# A minibinder on the helical face of a plasmid stabilization protein

The binder covered a helical face of a bacterial plasmid stabilization protein, together with a neighbouring strand near the N-terminus. This surface presented tryptophan and aliphatic side chains among many lysines.

Target sequence: MSIAWDQGFKRIYKKKIKYNNELKKKFWEAIVLFSKNPFNPRLKTHKLIGKLEGFWAFSIAYDYRVVFRFIDDEKVLLTDIGTHDEVY

Starting binder, 93 residues: MTEKEKLKILAEALLILLKNPDDEEKTKEARKKVGKVLGLKNPDDAKEVANVLAAGIQGDIDDEEDIIEELKFVKENHKEYLKKEFGIDNLFN

A model of the two together, with the target as the first chain:
Amino acid sequence: MSIAWDQGFKRIYKKKIKYNNELKKKFWEAIVLFSKNPFNPRLKTHKLIGKLEGFWAFSIAYDYRVVFRFIDDEKVLLTDIGTHDEVY
Amino acid sequence: MTEKEKLKILAEALLILLKNPDDEEKTKEARKKVGKVLGLKNPDDAKEVANVLAAGIQGDIDDEEDIIEELKFVKENHKEYLKKEFGIDNLFN
Repeated sequence: MSIAWDQGFKRIYKKKIKYNNELKKKFWEAIVLFSKNPFNPRLKTHKLIGKLEGFWAFSIAYDYRVVFRFIDDEKVLLTDIGTHDEVY
Repeated sequence: MTEKEKLKILAEALLILLKNPDDEEKTKEARKKVGKVLGLKNPDDAKEVANVLAAGIQGDIDDEEDIIEELKFVKENHKEYLKKEFGIDNLFN
């Protein structure tokens, strides 16, 4: 699974994750699992509805999730990251 | 080969992957370089490991120094995971 980061995602990562050692560890672990199998049960990967229709999310820790979409069968684009209330 | 030398070669290869995601020739060569440095003889293993490392370090990366810092974070926090999941133990000895 090839994973690309949207420019907006890069800014959010720098703001929320890059300098938060605990979240960075959890993010990296989730990315590793996701790259091997995006539907690993531990990630709780699911489709989004409503205004986010066409997007998906997976969990990294507690209430934090990554929003993404499929570009093709082997490539995804990460678009947003945050808590439940921040991304929905 | 020293840890510092391995990290420099790995960072160069990963930077190519990050800056040239749609260039099949450059990405193939970069993944081969990752496999060679890490002692991965199976090309499929080299591809998987290269993709995993690139995916995990895509943050605010401008140059090889930024990647080296991210790889040091991986060493400090994910060494056992990389060994268990991918059999990689020669990057960080």

All structures and effects on binding came from a prediction model, and none was measured. Each mutant was compared with its parent, the best design up to that point. Mutations were always in the binder, and the partners they touched were in the target.

## Helices 3 and 4 against the target's helix and strand

The first mutant, p.Phe73Met/p.Val74Leu, altered two helix 4 residues: Phe73 had rested on target Lys24 and Lys25, and Val74 on Trp28. Predicted binding was impaired. No reliable pose emerged, so the cause was uncertain, although both mutations preserved hydrophobicity while changing shape.

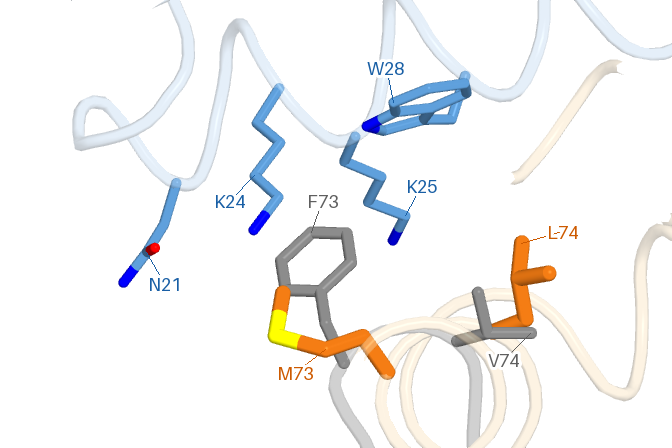
Close-up of p.Phe73Met/p.Val74Leu near target Lys24, Lys25 and Trp28, with old side chains gray, new ones orange and target residues blue. Each close-up shows one of several predicted models, with close polar atoms joined by dashes; some don't hold up in repeat predictions, and the text doesn't count them.

In p.Gln58Val/p.Asn77Ser, the helix 3 glutamine had lain against target Trp5 and hydrogen-bonded to the backbone of Ile3 and Trp5, while Asn77 had touched Lys25. The mutant looked like a step backward in the prediction. It could not be docked with confidence; perhaps the shorter side chains fell short of their partners.

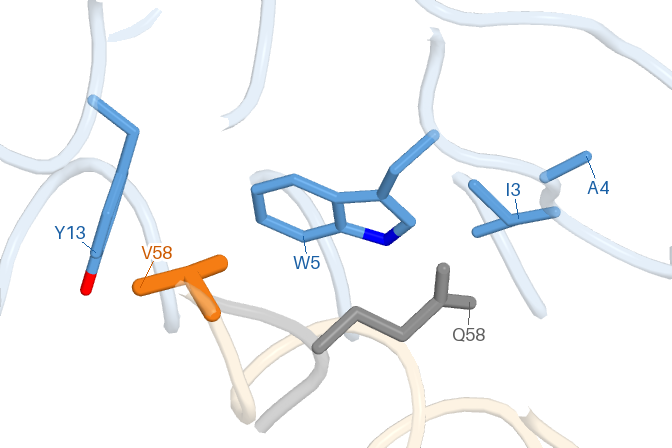
The p.Gln58Val site with target Ile3, Ala4, Trp5 and Tyr13.

The pair p.Val52Leu/p.Phe73Asn replaced the valine against target Val32 and the ring against Lys24 and Lys25. The result was a looser predicted binder than the parent. Its placement was uncertain. Asparagine offered the lysine stems little nonpolar surface, but the larger leucine could also have been responsible.

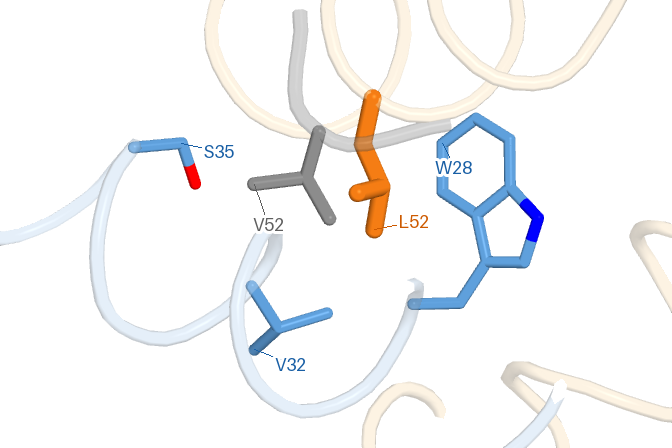
The p.Val52Leu site with target Trp28, Val32 and Ser35.

With p.Asn51Met/p.Gln58Asp, an asparagine that grazed target Met1 changed along with the strand-bound glutamine. The computed verdict was a probable wash. Met51 found no lasting partner, and Asp58 still touched Trp5 but lacked the backbone hydrogen bonds. Among other changes, binder Asp60 gained a salt bridge to target Lys10, which may have offset the loss.

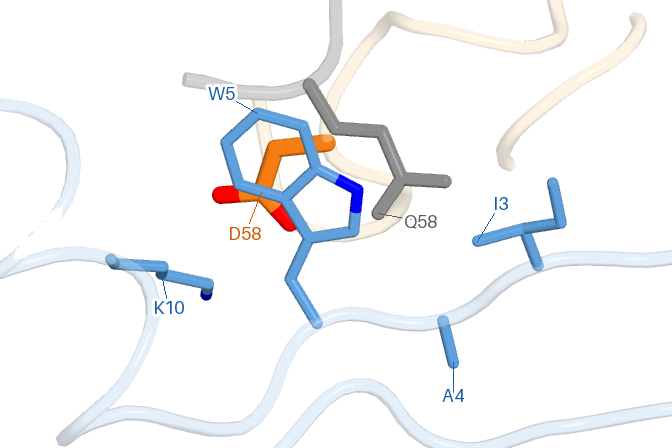
The p.Gln58Asp site with target Ile3, Ala4, Trp5 and Lys10.

The p.Gln58Met/p.His78Leu mutant changed the same glutamine and a helix 4 histidine lying against target Lys25, Trp28 and Glu29. It was predicted to be the stronger binder and became the parent. Met58 lay along Ile3, Ala4 and Trp5, Leu78 met Trp28, and binder Ile57 and Phe73 also reached Trp28. Broader nonpolar contact plausibly outweighed the lost hydrogen bonds, though neither mutation was tested alone.

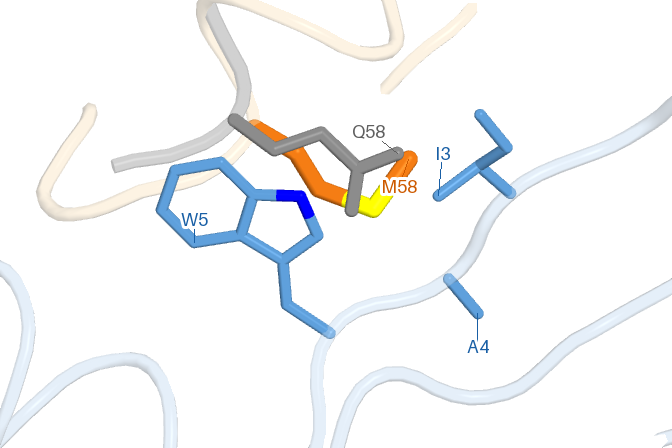
The p.Gln58Met site with target Ile3, Ala4 and Trp5.

## Around target Trp28 and Val32

Both helix 3 residues replaced in p.Leu53Ile/p.Ile57Pro had leaned on target Trp28. The prediction read as a large loss in affinity. No dependable complex was obtained. Proline lacks an amide hydrogen and may have distorted the helix beside the tryptophan.

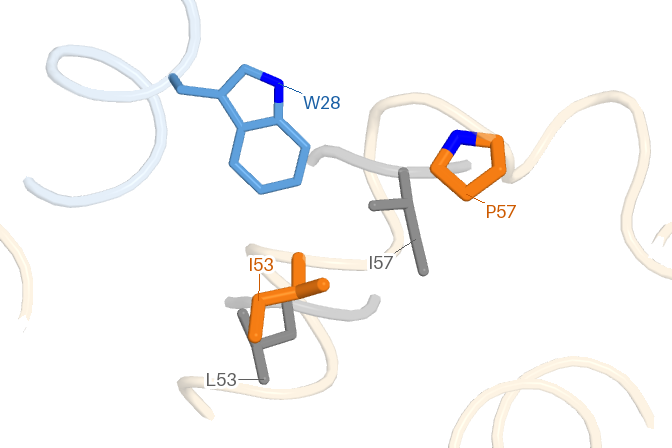
The p.Leu53Ile/p.Ile57Pro sites with target Trp28.

Two side chains grew in p.Ala55Leu/p.Tyr81Trp. Ala55 had touched target Ile3 and made a backbone hydrogen bond to Trp5; Tyr81 had covered Glu29, Val32 and Leu33 and bonded to the Glu29 backbone. Modelled binding was impaired. Leu55 added contact with Ile31, but both hydrogen bonds vanished and Trp81 no longer met Leu33. The added bulk apparently fitted less well.

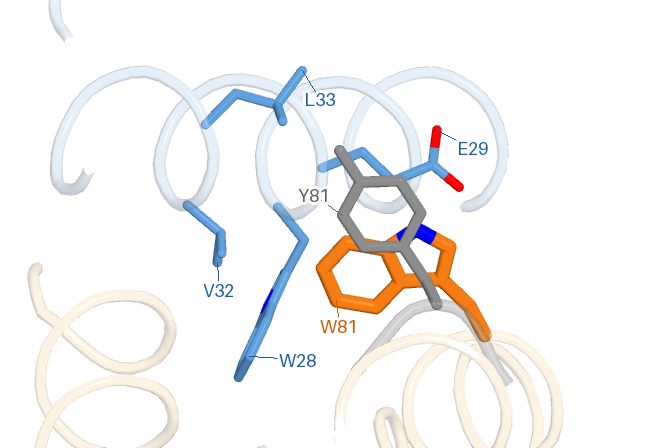
The p.Tyr81Trp site with target Trp28, Glu29, Val32 and Leu33.

In p.Glu48Gln/p.Val74Asp, the glutamate had only brushed target Lys36, whereas the valine had sat against Trp28. This mutant appeared to be a step backward in computed affinity. Gln48 met Lys36 and Asp74 formed a salt bridge with Lys24, but the pose shifted and binder Leu53 and Ile57 left Trp28. A charge beside the indole may have disrupted the nonpolar cluster.

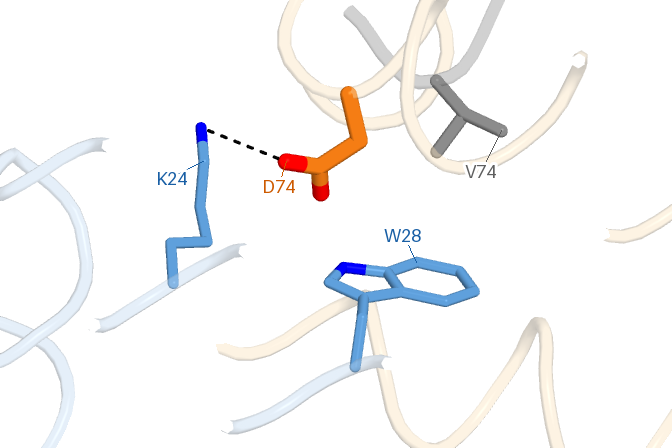
The p.Val74Asp site with target Lys24 and Trp28, the old binder laid onto the new pose.

## The loop between helices 3 and 4

The p.Asp60Leu/p.Val74Leu mutant replaced a loop aspartate paired with target Lys14 and Lys18, together with the valine on Trp28. It was a far looser predicted binder than the parent. The model settled on no credible pose. Leucine could not form the salt bridges, and the larger residue at 74 may have added to the cost.

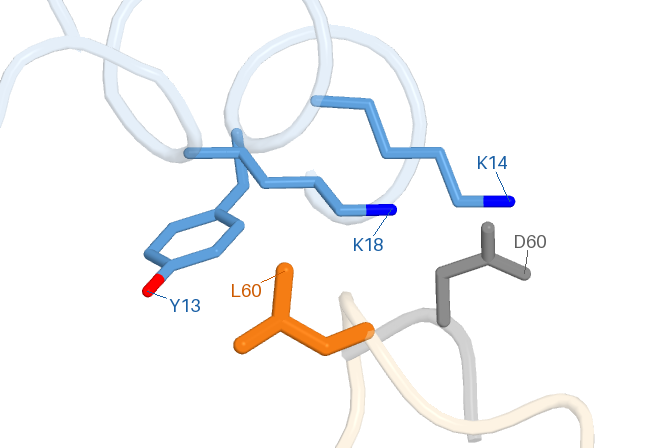
The p.Asp60Leu site with target Tyr13, Lys14 and Lys18.

Neither loop residue changed in p.Ile61Glu/p.Asn90Asp had made steady contact with the target. The computed verdict was a large improvement, and this mutant became the parent. Glu61 formed a salt bridge with Lys10, while Asp90 remained unpartnered. Binder Asp66 also paired with Lys18, and Glu70 gained a hydrogen bond to Tyr13 and packing against Lys24. Extra negative charge probably suited the lysine-rich surface, although the two contributions were not separated.

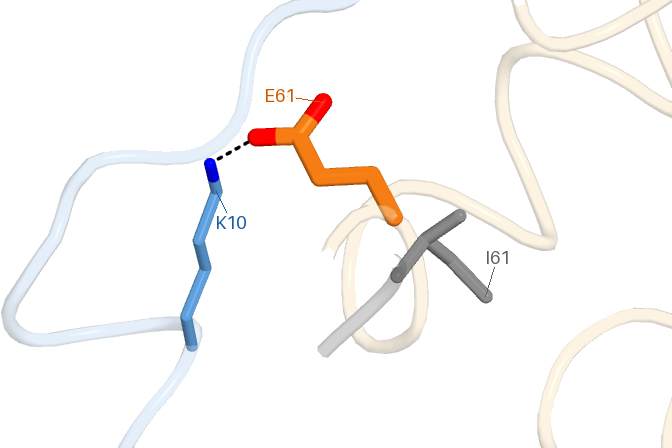
The p.Ile61Glu site with target Lys10.

## Helix 4 and the target's lysines

In p.Glu70Ala/p.Phe73Met, the glutamate had hydrogen-bonded to target Tyr13 and Trp28 and paired with Lys24; the phenylalanine had spanned Asn21, Lys24, Lys25 and Trp28. The mutant was by far the weaker binder in the model. Ala70 scarcely reached Lys24, and Met73 kept only Asn21 and Lys24. Binder Asp60 took up Tyr13 and Lys24, apparently without making up for the lost contacts around Trp28.

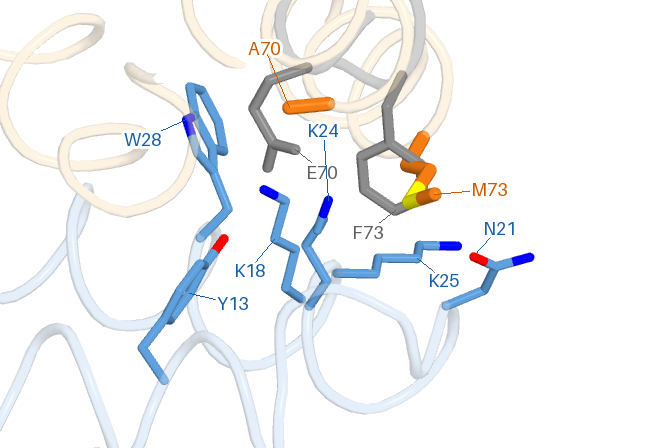
The p.Glu70Ala/p.Phe73Met sites with target Tyr13, Lys18, Asn21, Lys24, Lys25 and Trp28.

The p.Arg31Lys/p.Val74Leu mutant combined a change in helix 2, where the arginine had no stable target partner, with enlargement of the valine on Trp28. A large loss in affinity was predicted. Lys31 stayed unengaged and Leu74 still touched Trp28, but binder Glu70 lost its hydrogen bond to that ring and Asp66 its bridge to Lys18. Leucine, unfavourable in all three of its pairings, may have crowded its neighbours.

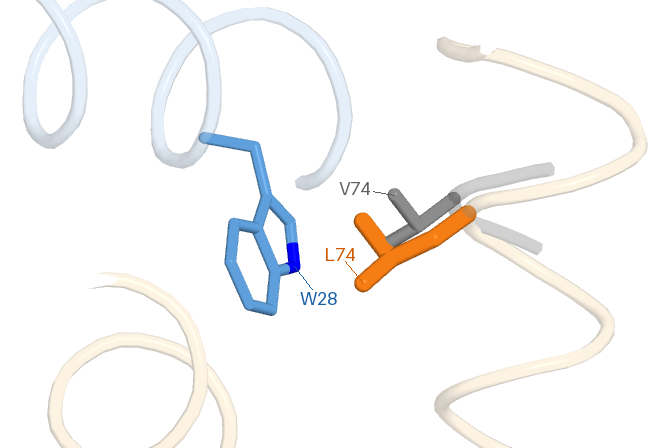
The p.Val74Leu site with target Trp28.

In p.Asp66Glu/p.Phe73Met, the aspartate paired with target Lys18 was lengthened, and the ring spanning Asn21, Lys24, Lys25 and Trp28 was removed. Predicted binding was severely impaired. With no trustworthy pose, contacts could not explain the result.

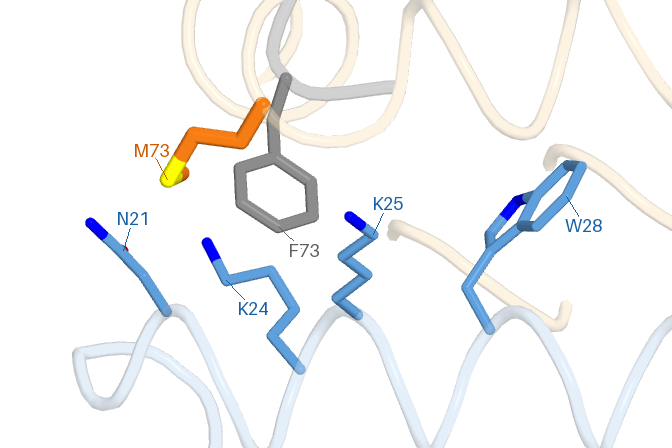
The p.Phe73Met site with target Asn21, Lys24, Lys25 and Trp28.

The p.Leu18Tyr/p.Asp66Glu mutant changed the same aspartate and a helix 1 leucine without steady target contact. It looked like a long step backward in the model. Binder Tyr18 found no partner and Glu66 kept the bridge to target Lys18, yet Glu70 lost its hold on Trp28 and its packing on Lys24. The longer acid might have displaced helix 4 slightly, but an indirect effect of the tyrosine was also possible.

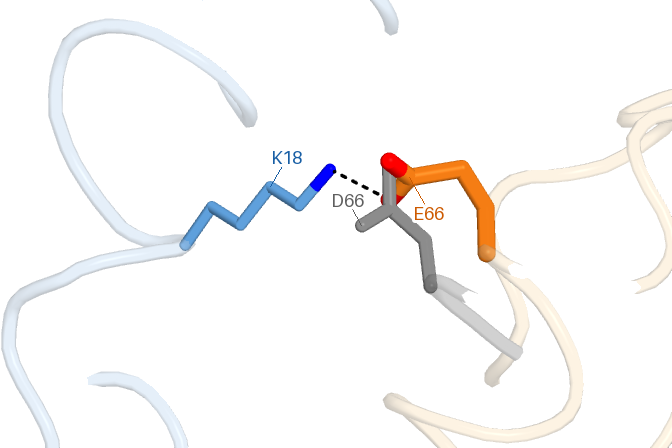
The p.Asp66Glu site with target Lys18.

## Helices 1 and 3 and their neighbours

With p.Leu18Tyr/p.Phe73Met, that unengaged leucine changed alongside the phenylalanine lying over target Lys24, Lys25 and Trp28. The mutant was expected to bind far more loosely than the parent. The pose moved: Tyr18 hydrogen-bonded to target Lys10, Met73 lay on Tyr19, and the bridges from binder Asp60 to Lys18 and Glu61 to Lys10 broke. Every mutant lacking Phe73 had fared worse, suggesting that its ring helped seat helix 4, though it was never changed alone.

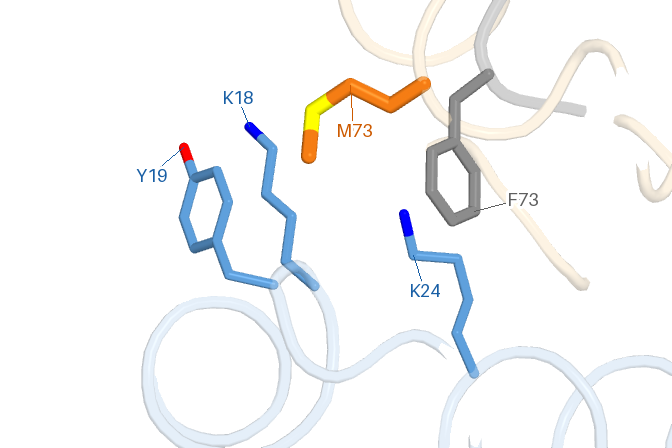
The p.Phe73Met site with target Lys18, Tyr19 and Lys24, the old binder laid onto the new pose.

In p.Gly56Met/p.Glu61Gln, the helix 3 glycine had lightly touched target Trp5 and Trp28, and the glutamate had paired with Lys10. The computed verdict was a large impairment. Met56 reached Trp28, but binder Leu53 and Ile57 lost it, and Gln61 only skimmed Lys10. Methionine may have wedged the surfaces apart, while the neutral amide gave up the salt bridge.

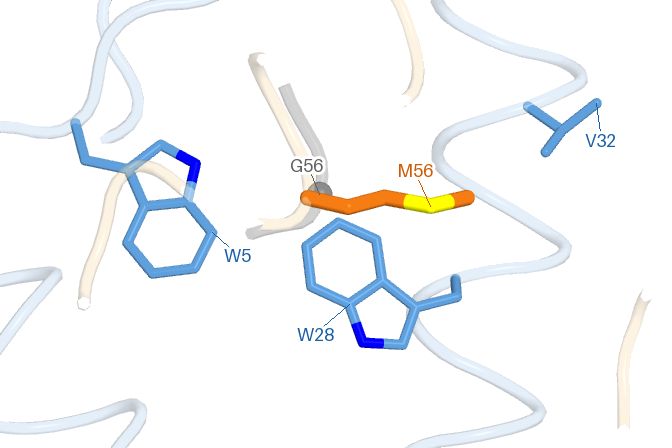
The p.Gly56Met site with target Trp5, Trp28 and Val32.

## The interface as a whole

The best design carried p.Gln58Met/p.Ile61Glu/p.His78Leu/p.Asn90Asp. Its interface was confidently modelled, and its predicted binding far exceeded that of the starting binder.

Final sequence: MTEKEKLKILAEALLILLKNPDDEEKTKEARKKVGKVLGLKNPDDAKEVANVLAAGIMGDEDDEEDIIEELKFVKENLKEYLKKEFGIDDLFN

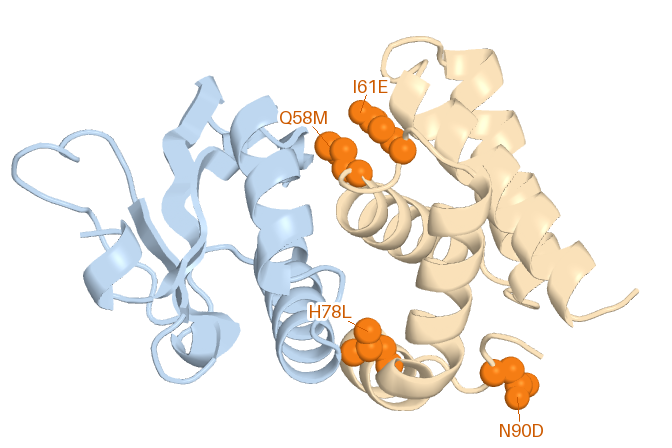
The final complex, with the target pale blue, the binder pale orange and the side chains that differ from the start as orange spheres.

The predictions favored a closely fitted nonpolar cluster around target Trp28, formed by binder Leu53, Ile57, Phe73, Val74 and Leu78, with an aromatic ring at 73 and a small branched side chain at 74. Binder Val52, Tyr81, Leu82 and Phe86 covered target Val32, while a small Ala55 and a flexible, nonpolar Met58 followed the strand from Ile3 to Trp5.

At the border, the predictions favored acids: binder Asp60 and Asp66 for target Lys18, Glu61 for Lys10, and Glu70 for Lys24, Tyr13 and Trp28. Because mutations came in pairs, these individual preferences were inferences. The changes to avoid, on the computed evidence, were neutralizing those acids, lengthening Asp66, removing the ring at 73, placing charge at 74 or proline at 57, and adding bulk at 55, 56, 74 or 81.